Side-chain preferences of a nanobody against GEO02512p1

The target was GEO02512p1, a protein from the melanogaster group of fruit flies, and the sequence used may represent just one domain of it.

Target sequence: MANQSKTIWLLSSNLPKLRCHVRTDQPLAALLRQKYAQAFGVATESLILAFDGEKIQEEDTFDSLAMEDNDIVDVVEEC

Starting nanobody: EVQLVESGGGLVQAGGSLRLSCAASGFTSGIYDDYWYRQAPGKQRVVVASIYSGGSTHYSNSVKGRFTISRDNAKNTVYLQMNSLKPEDTAVYYCARLVDEPDDTVHHWGQGTQVTVSS

Computed backbone of the complex, before any changes:
């Protein structure tokens, strides 16, 4: 089991981008929502995460999405 | 033990300028993203400026064009140059440093420095 940590960036239209170090084999969605919410004071349950225009599912990982170091995850607040 | 200590706050007339400093100590060598937040009376703390390890910056719309964040790595100090100050800029200003780990995201916070802008 490789314990790799990679950098991804959380980017929204109106808040600073957020650097996140993630393990490549761990589910992303809950982790990233929590990190973004802690950084900017937004509700975790209102956040939609997308990679390459596709919503990130709860079981998706860095590896399952074929991400590369420094890739961008878009953050959208659900109305 | 890590520490962030803000200084440079005070009372200033509208239209004036202040330079805030955030002295960092106890951090190991690494890659850090640094932020300035402010908290006005009765309001939640909000981010106003950020500076990333590569030197790129971001500003909230309310301060863009008036505030400049910078960092001197040799002095381990982050600055916020605040120009054209307005009464609505009155707040306690905090610097924060993000140390992001796989299991936790840790923001280290300073104690804050008061900025009061009189009309």
């Amino acid at each position: 089991m490789a314990n790799q940590s990679k950098t991804i960036w959380l980017l929204s239209s109106n808040l600073p981008k957020l650097r996140c170090h993630v393990r490549t084999d761990q589910p992303l969605a809950a982790l990233l929502r929590q990190k973004y919410a802690q950084a900017f004071g937004v509700a975790t349950e209102s956040l939609i995460l997308a990679f390459d225009g596709e919503k990130i599912q709860e079981e998706d990982t860095f590896d399952s999405l074929a991400m590369e170091d420094n890739d961008i995850v878009d953050v959208v607040e659900e109305c | 033990e890590v520490q962030l200590v803000e200084s440079g706050g005070g009372l200033v007339q509208a239209g004036g300028s202040l330079r805030l400093s955030c002295a960092a100590s106890g951090f190991t060598s690494g890659i850090y993203d640094d932020y300035w937040y402010r908290q006005a009376p009765g309001k939640q703390r909000v981010v106003v400026a950020s500076i990333y390890s590569g030197g790129s910056t971001h500003y909230s719309n309310s301060v863009k064009g008036r505030f400049t964040i910078s960092r001197d790595n040799a002095k381990n100090t982050v600055y916020l140059q605040m120009n054209s100050l307005k009464p609505e800029d009155t707040a306690v200003y905090y610097c924060a440093r993000l140390v992001d780990e796989p299991d936790d995201t840790v923001h280290h916070w300073g104690q804050g420095t008061q900025v009061t802008v009189s009309s």

The site centred on a target loop, N14 to K17, and the strand that follows it, L18 to H21. These were flanked by W9 on another strand and by a helix carrying K35, A39 and F40, giving a surface that mixed positive charges with hydrophobic patches. Numbering runs sequentially along each chain and follows no antibody scheme.

All structures and outcomes here came from computational prediction, not from an assay. Each candidate was compared with the parent sequence, meaning the best design up to that point.

The first candidate carried Y52D in CDR2. The binder's tyrosine had rested against target W9 and K17 and hydrogen-bonded to the K17 backbone. The modelled interface improved, and the mutation entered the parent sequence. Aspartate kept the W9 contact and formed a salt bridge with K17, while binder Y35 picked up target F40. Pairing a carboxylate with the lysine plausibly outweighed the lost backbone bond.

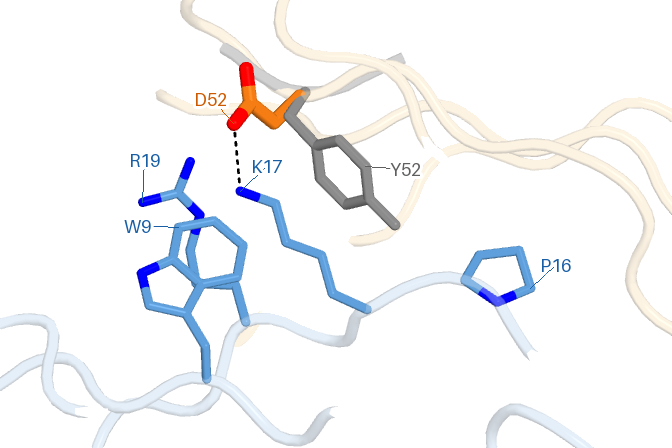
Y52D beside target W9, P16, K17 and R19, with the old side chain in gray, the new one in orange and target residues in blue. These views use one predicted model apiece and draw its polar contacts as dashes; the discussion ignores those that don't recur across predictions.

D100N changed a CDR3 aspartate that touched target C20, hydrogen-bonded with the H21 backbone and formed a salt bridge with K35. Predicted affinity fell sharply, and the nanobody could no longer be placed reliably. Asparagine has nearly the same shape but no charge, which suggests that the carboxylate mattered.

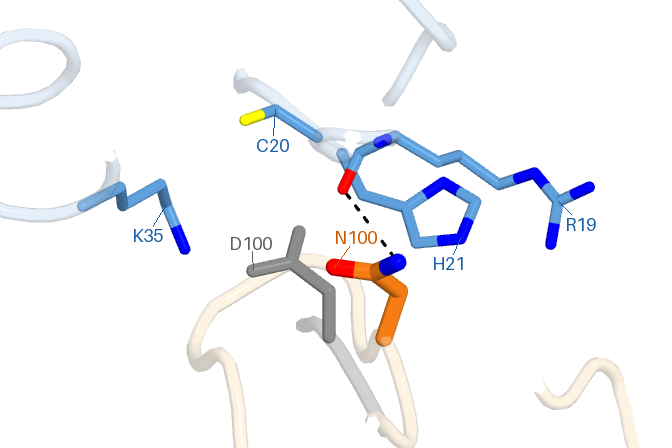
D100N with target R19, C20, H21 and K35.

D33Y/S53R/H58Y altered CDR1 and CDR2 together. Binder D33 had made a salt bridge with target R19, S53 had hydrogen-bonded to the same arginine, and H58 had lain against target P16 and K17. The modelled interface deteriorated severely, leaving the binding geometry uncertain. Removing an acid and adding a positive charge near R19 was probably unfavorable, although the three effects could not be separated.

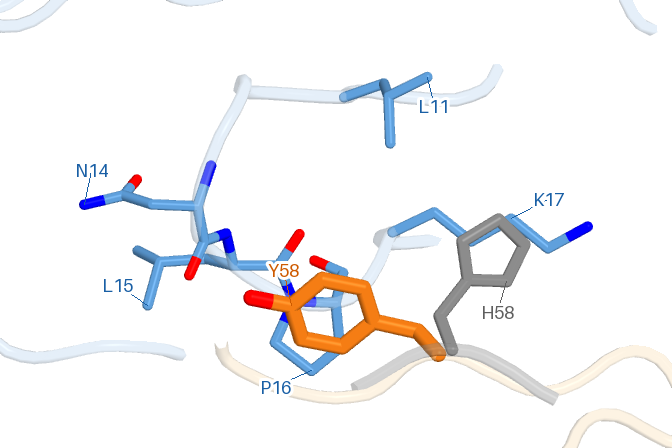
H58Y near target N14, L15, P16 and K17, with the candidate laid onto the parent's pose.

In CDR3, P102K replaced a proline that sat against target H21 and R23. This mutation was expected to reduce affinity. The lysine only grazed H21, and contacts shifted elsewhere: binder D100 gained a salt bridge with target R19, while binder S53 lost its bond to that residue. Proline may have supplied both local packing and a useful restraint on the loop.

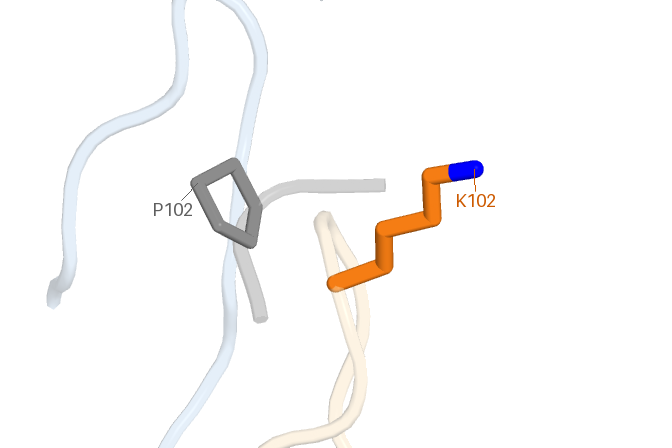
P102K with the old binder laid onto the new pose and no target residue close enough to draw.

The next candidate was D33E/D100T/E101D. In the parent sequence, D33 paired with target R19, D100 engaged target C20, H21 and K35, and the backbone of E101 hydrogen-bonded to K35. The result was a much poorer modelled interface, with no dependable placement. Losing the charge at position 100 was a likely contributor, but the two changes in acid length could also have hurt.

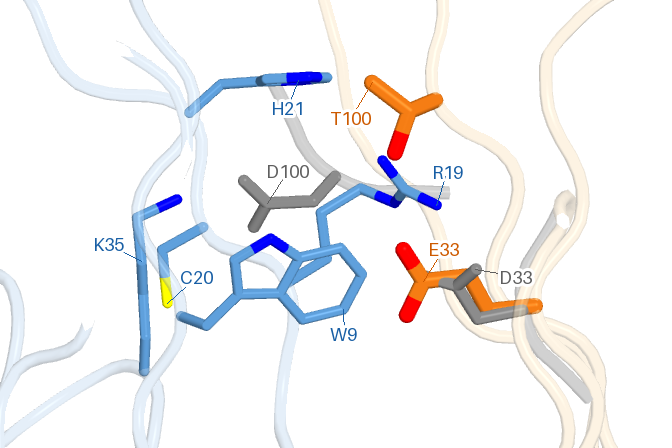
D100T and D33E near target W9, R19, H21 and K35, with the candidate superimposed on the parent's pose.

L98F/D100E/D104N lay entirely within CDR3. Binder L98 had been in marginal contact with target L18 and A39, as had D104 with target K35, while D100 held its bonds to H21 and K35. The modelled interface deteriorated. F98 reached L18, but E100 leaned on target R19 and H21 without the aspartate's polar bonds, and N104 only brushed H21. Binder E101 and P102 also lost contacts, suggesting that the combination displaced the loop.

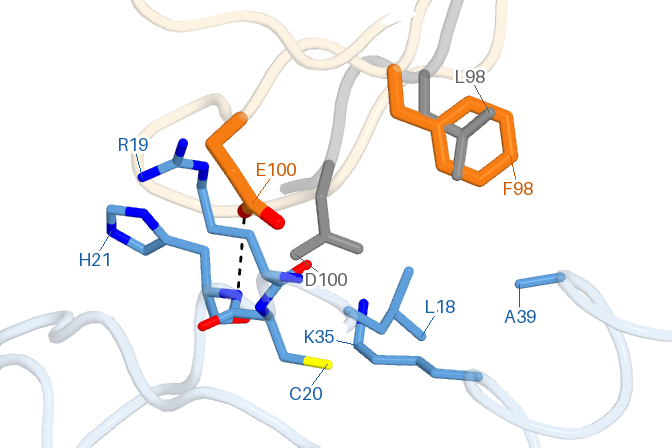
D100E and L98F among target L18, R19, H21, K35 and A39.

D33G removed the CDR1 side chain that lay against target R19 and paired with its charge. A large loss of affinity was predicted, and no trustworthy arrangement of the complex emerged. Glycine cannot make the salt bridge, and its flexibility may also have loosened the loop.

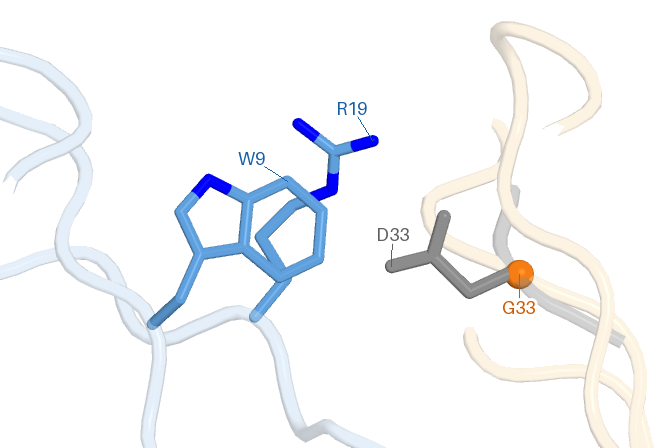
D33G near target W9 and R19, with the candidate laid onto the parent's pose.

D100G made the same substitution at the CDR3 aspartate that linked target H21 and K35. Here the modelled interface deteriorated greatly, and the binder's position became uncertain. Together with the asparagine result, this pointed to a need for an acid where the target's strand and helix met.

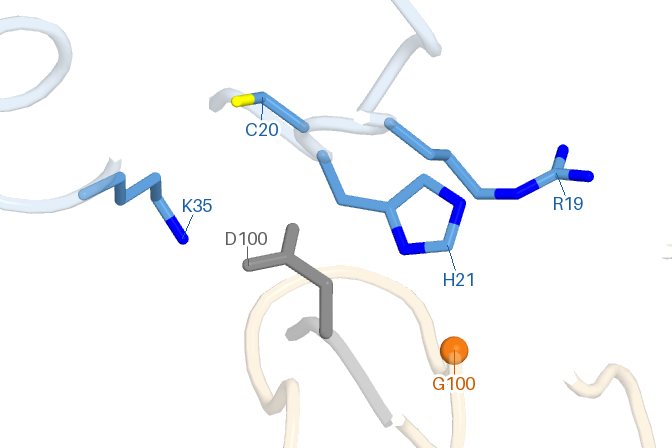
D100G near target R19, C20, H21 and K35, overlaid on the parent's pose.

Toward the end of CDR3, H107T replaced a histidine that contacted target Q38 and A39. Predicted affinity declined. Threonine made no persistent contact with the target, probably because its short, branched side chain could not reach as far toward the helix as the ring had.

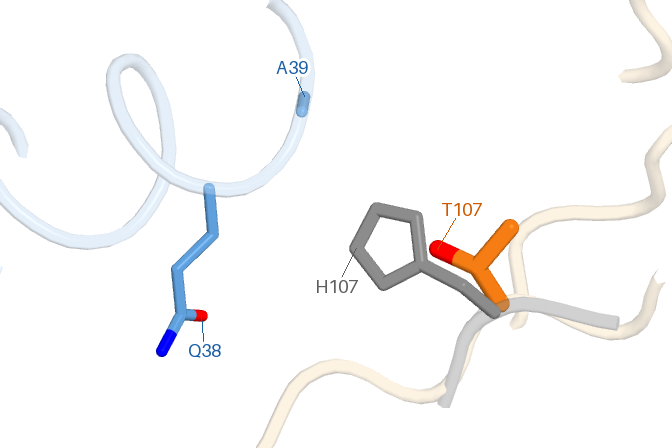
H107T with target Q38 and A39.

D33Y, this time alone, put an aromatic ring in place of the binder's salt-bridge partner for target R19. It was expected to reduce affinity markedly, and the prediction settled on no reliable pose. Tyrosine can stack with arginine, but that apparently did not replace the charge pair. This mutation alone could therefore have accounted for the D33Y/S53R/H58Y result.

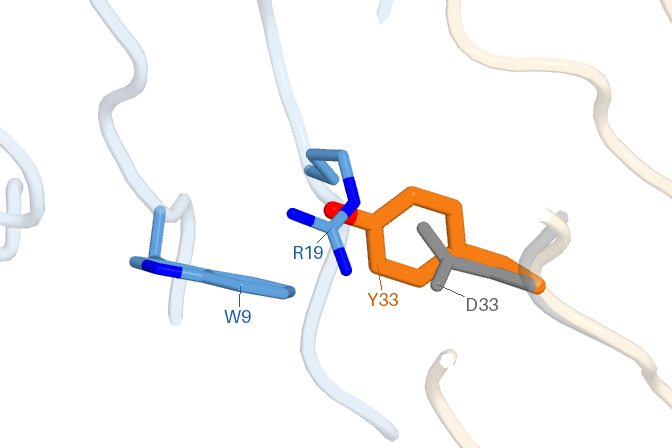
D33Y beside target W9 and R19, with the candidate placed on the parent's pose.

P102W introduced a bulky indole where the binder's proline met target H21 and R23. The modelled interface deteriorated, and the new contacts could not be assigned with confidence. Since lysine had also fared worse, the compact shape or backbone restraint of proline seemed to suit this loop.

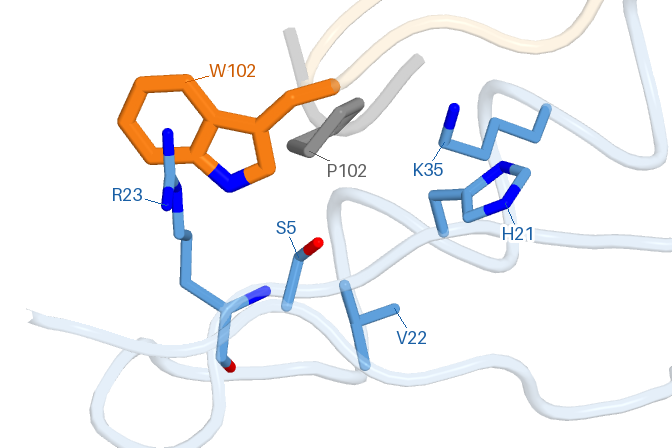
P102W with target S5, H21, V22, R23 and K35.

Y35W/S56Y/D103Y enlarged one residue in each CDR. Binder Y35 had touched target F40 and bonded to the K17 backbone, S56 had skimmed K17, and D103 had formed a salt bridge with target R23. Computed affinity dropped steeply, with no well-defined docking. Crowding or the lost charge pair could have been responsible, but none of these mutations was tested alone.

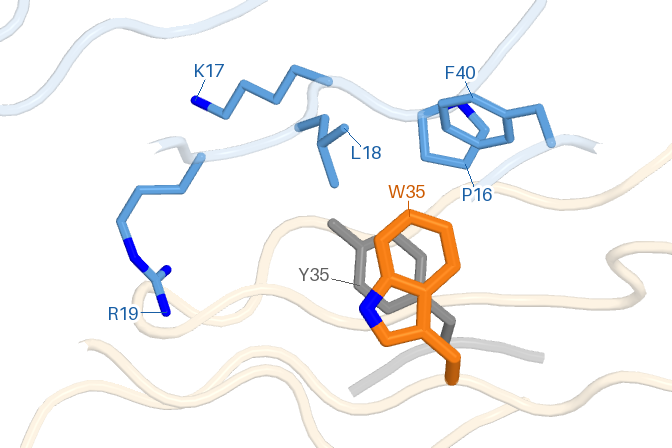
Y35W among target P16, K17, L18, R19 and F40.

With D33T, the binder's acid facing target R19 became a neutral polar residue of similar size. The modelled interface became far worse, and its geometry was unresolved. Glycine, tyrosine and threonine differ widely in shape, so the missing negative charge was the simplest explanation for all three.

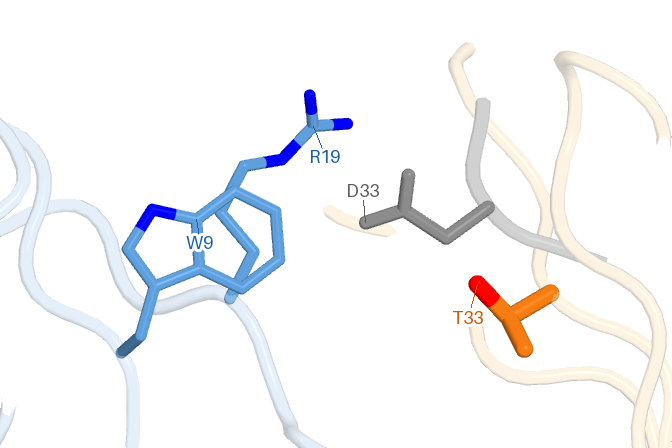
D33T with target W9 and R19.

S50I changed a small CDR2 residue that lay against target P16. The expected reduction in affinity was large, and no convincing pose remained. Although proline offers a nonpolar surface, there may have been too little room for a branched isoleucine beside it.

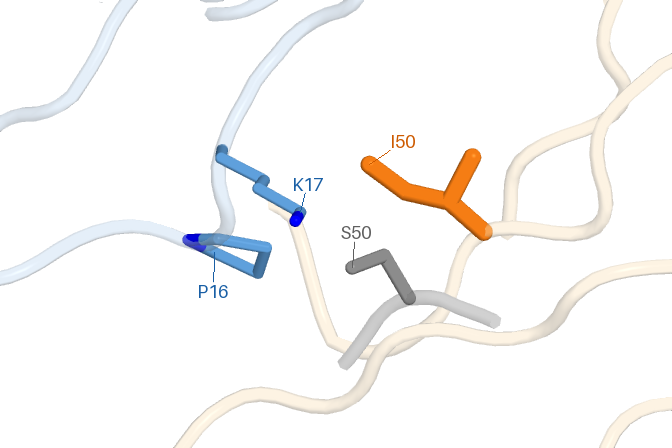
S50I with target P16 and K17.

Also in CDR2, H58W replaced the histidine resting on target P16 and K17. The modelled interface improved greatly, and W58 joined D52 in the parent sequence. Tryptophan covered target L15 and P16, while binder Y35 gained contact with P16 and gave up its bond to the K17 backbone. The broad indole probably buried more of this hydrophobic loop than histidine could.

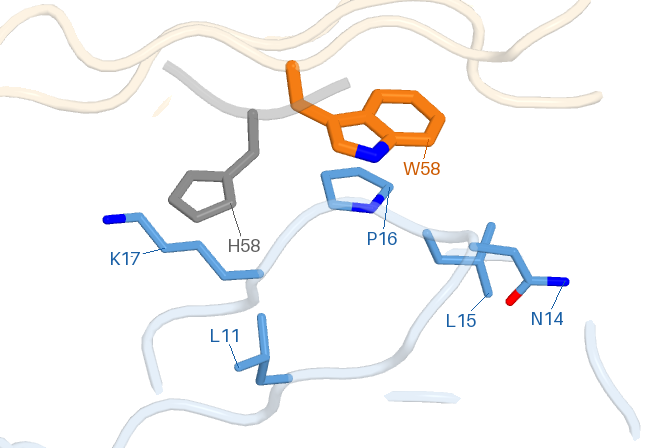
H58W with target L11, N14, L15, P16 and K17.

D33G/Y35L/W58F was built on that parent, in which D33 paired with target R19, Y35 contacted target P16 and F40, and W58 covered target L15 and P16. Predicted affinity was much lower, and the complex had no reliable geometry. D33G had already been very damaging alone, so little could be concluded about the other two mutations.

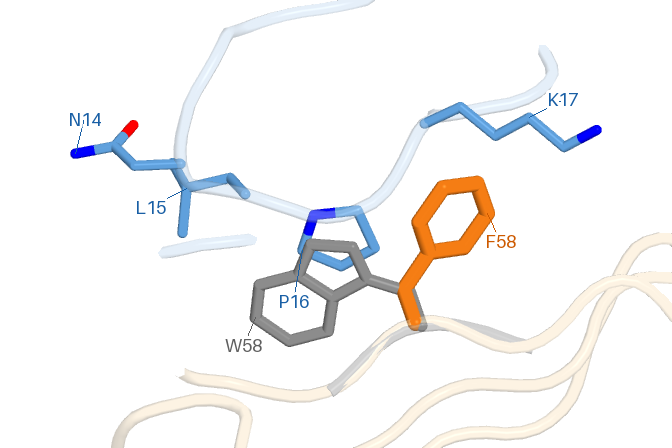
W58F near target N14, L15, P16 and K17, with the candidate laid onto the parent's pose.

I31W/D52Y/H107F placed a new aromatic side chain in each CDR. Beforehand, binder I31 touched target R19, D52 formed its salt bridge with target K17, and H107 met target A39. The combination was expected to enhance affinity, and all three mutations were carried forward. W31 lay against R19, Y52 contacted target W9 and K17 and bonded to the K17 backbone, and F107 spanned target L18 and A39.

Elsewhere, binder Y35 recovered its K17 backbone bond and D104 paired with target K35, although S53 lost its bond to R19. Broader aromatic packing may explain the gain, but no single mutation could be credited. Aspartate had earlier beaten tyrosine at position 52, so either the preference depended on context or the other mutations covered the cost.

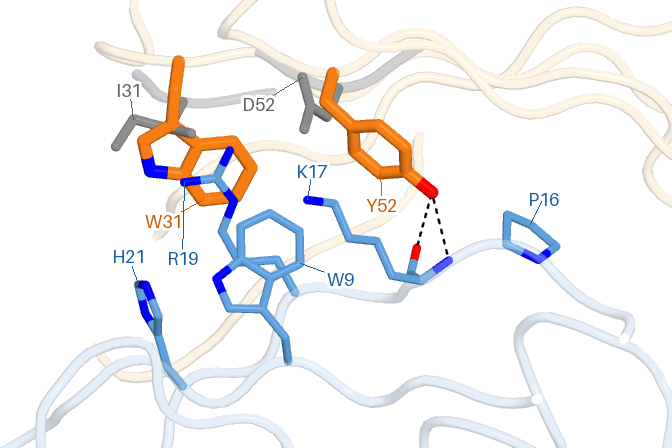
D52Y and I31W with target W9, P16, K17, R19 and H21.

W58Y put a smaller ring at the binder position covering target L15 and P16. The modelled interface deteriorated. Tyrosine retained both contacts, touched target N14 and even hydrogen-bonded to its backbone, so the contacts alone did not explain the decline. Tryptophan's larger nonpolar face may have been worth more than the added bond.

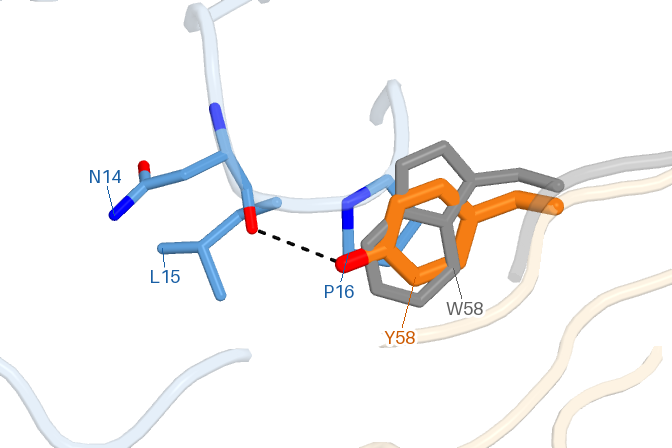
W58Y with target N14, L15 and P16.

Y52S removed the binder ring that lay on target W9 and K17, along with its bond to the K17 backbone. Affinity was predicted to fall. Serine scarcely reached K17, binder Y35 lost its own bond to that residue, and binder W31 lost contact with target R19. Renewed contacts from binder D33, S50 and S53 did not compensate. Position 52 apparently needed to engage K17, as both tyrosine and aspartate had done.

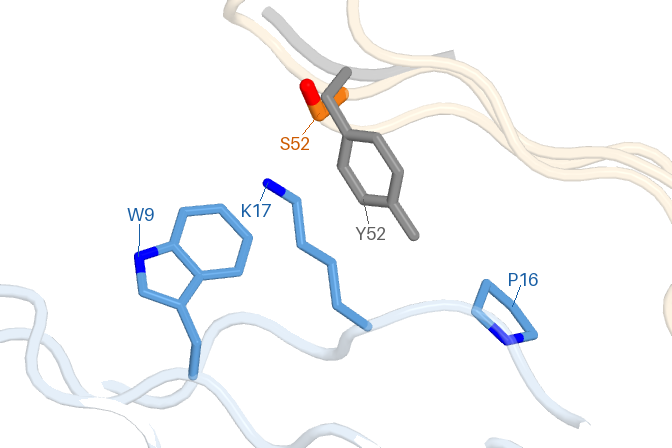
Y52S with target W9, P16 and K17.

The best design overall was the I31W/D52Y/H107F candidate. Because position 52 had returned to tyrosine, it differed from the start by I31W/H58W/H107F. Its interface was predicted with confidence and was far better than that of the starting model.

Final sequence: EVQLVESGGGLVQAGGSLRLSCAASGFTSGWYDDYWYRQAPGKQRVVVASIYSGGSTWYSNSVKGRFTISRDNAKNTVYLQMNSLKPEDTAVYYCARLVDEPDDTVFHWGQGTQVTVSS

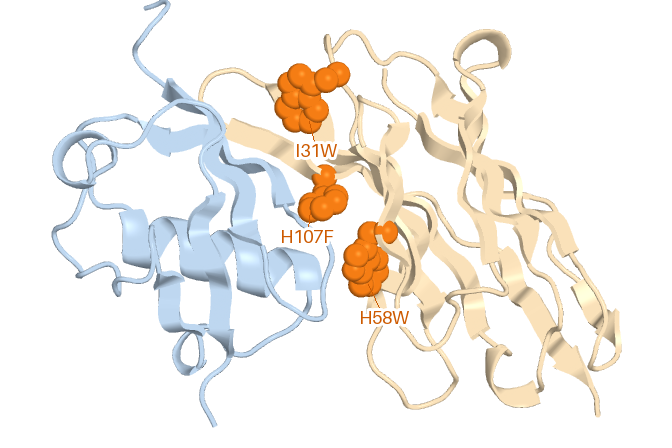
The whole final complex, with the target in pale blue, the binder in pale orange and side chains that differ from the start as orange spheres.

For this target, the predictions favored a binder with acids facing the basic residues and aromatics covering the hydrophobic patches. Binder D33, opposite target R19, tolerated none of the replacements tried. Neither did binder D100, although its role shifted: in the final model it bonded to target H21, while binder D104 supplied the K35 salt bridge and T105 bonded to the R19 backbone.

The clearest packing preference was tryptophan at binder position 58, over target L15 and P16. Position 52 did well with tyrosine or aspartate against target K17, and position 107 with a ring reaching target A39, though W31 and F107 were supported only as part of a combination. Binder Y35 and framework V47 covered target P16 and F40 in the final model, while framework Y37 and Q44 bonded to the target backbone at A39 and G41.

The predictions argued against neutralizing binder D33 or D100, putting a bulky branched residue at S50, replacing P102 with a long or large side chain, and trading the rings at positions 52 and 107 for small neutral residues.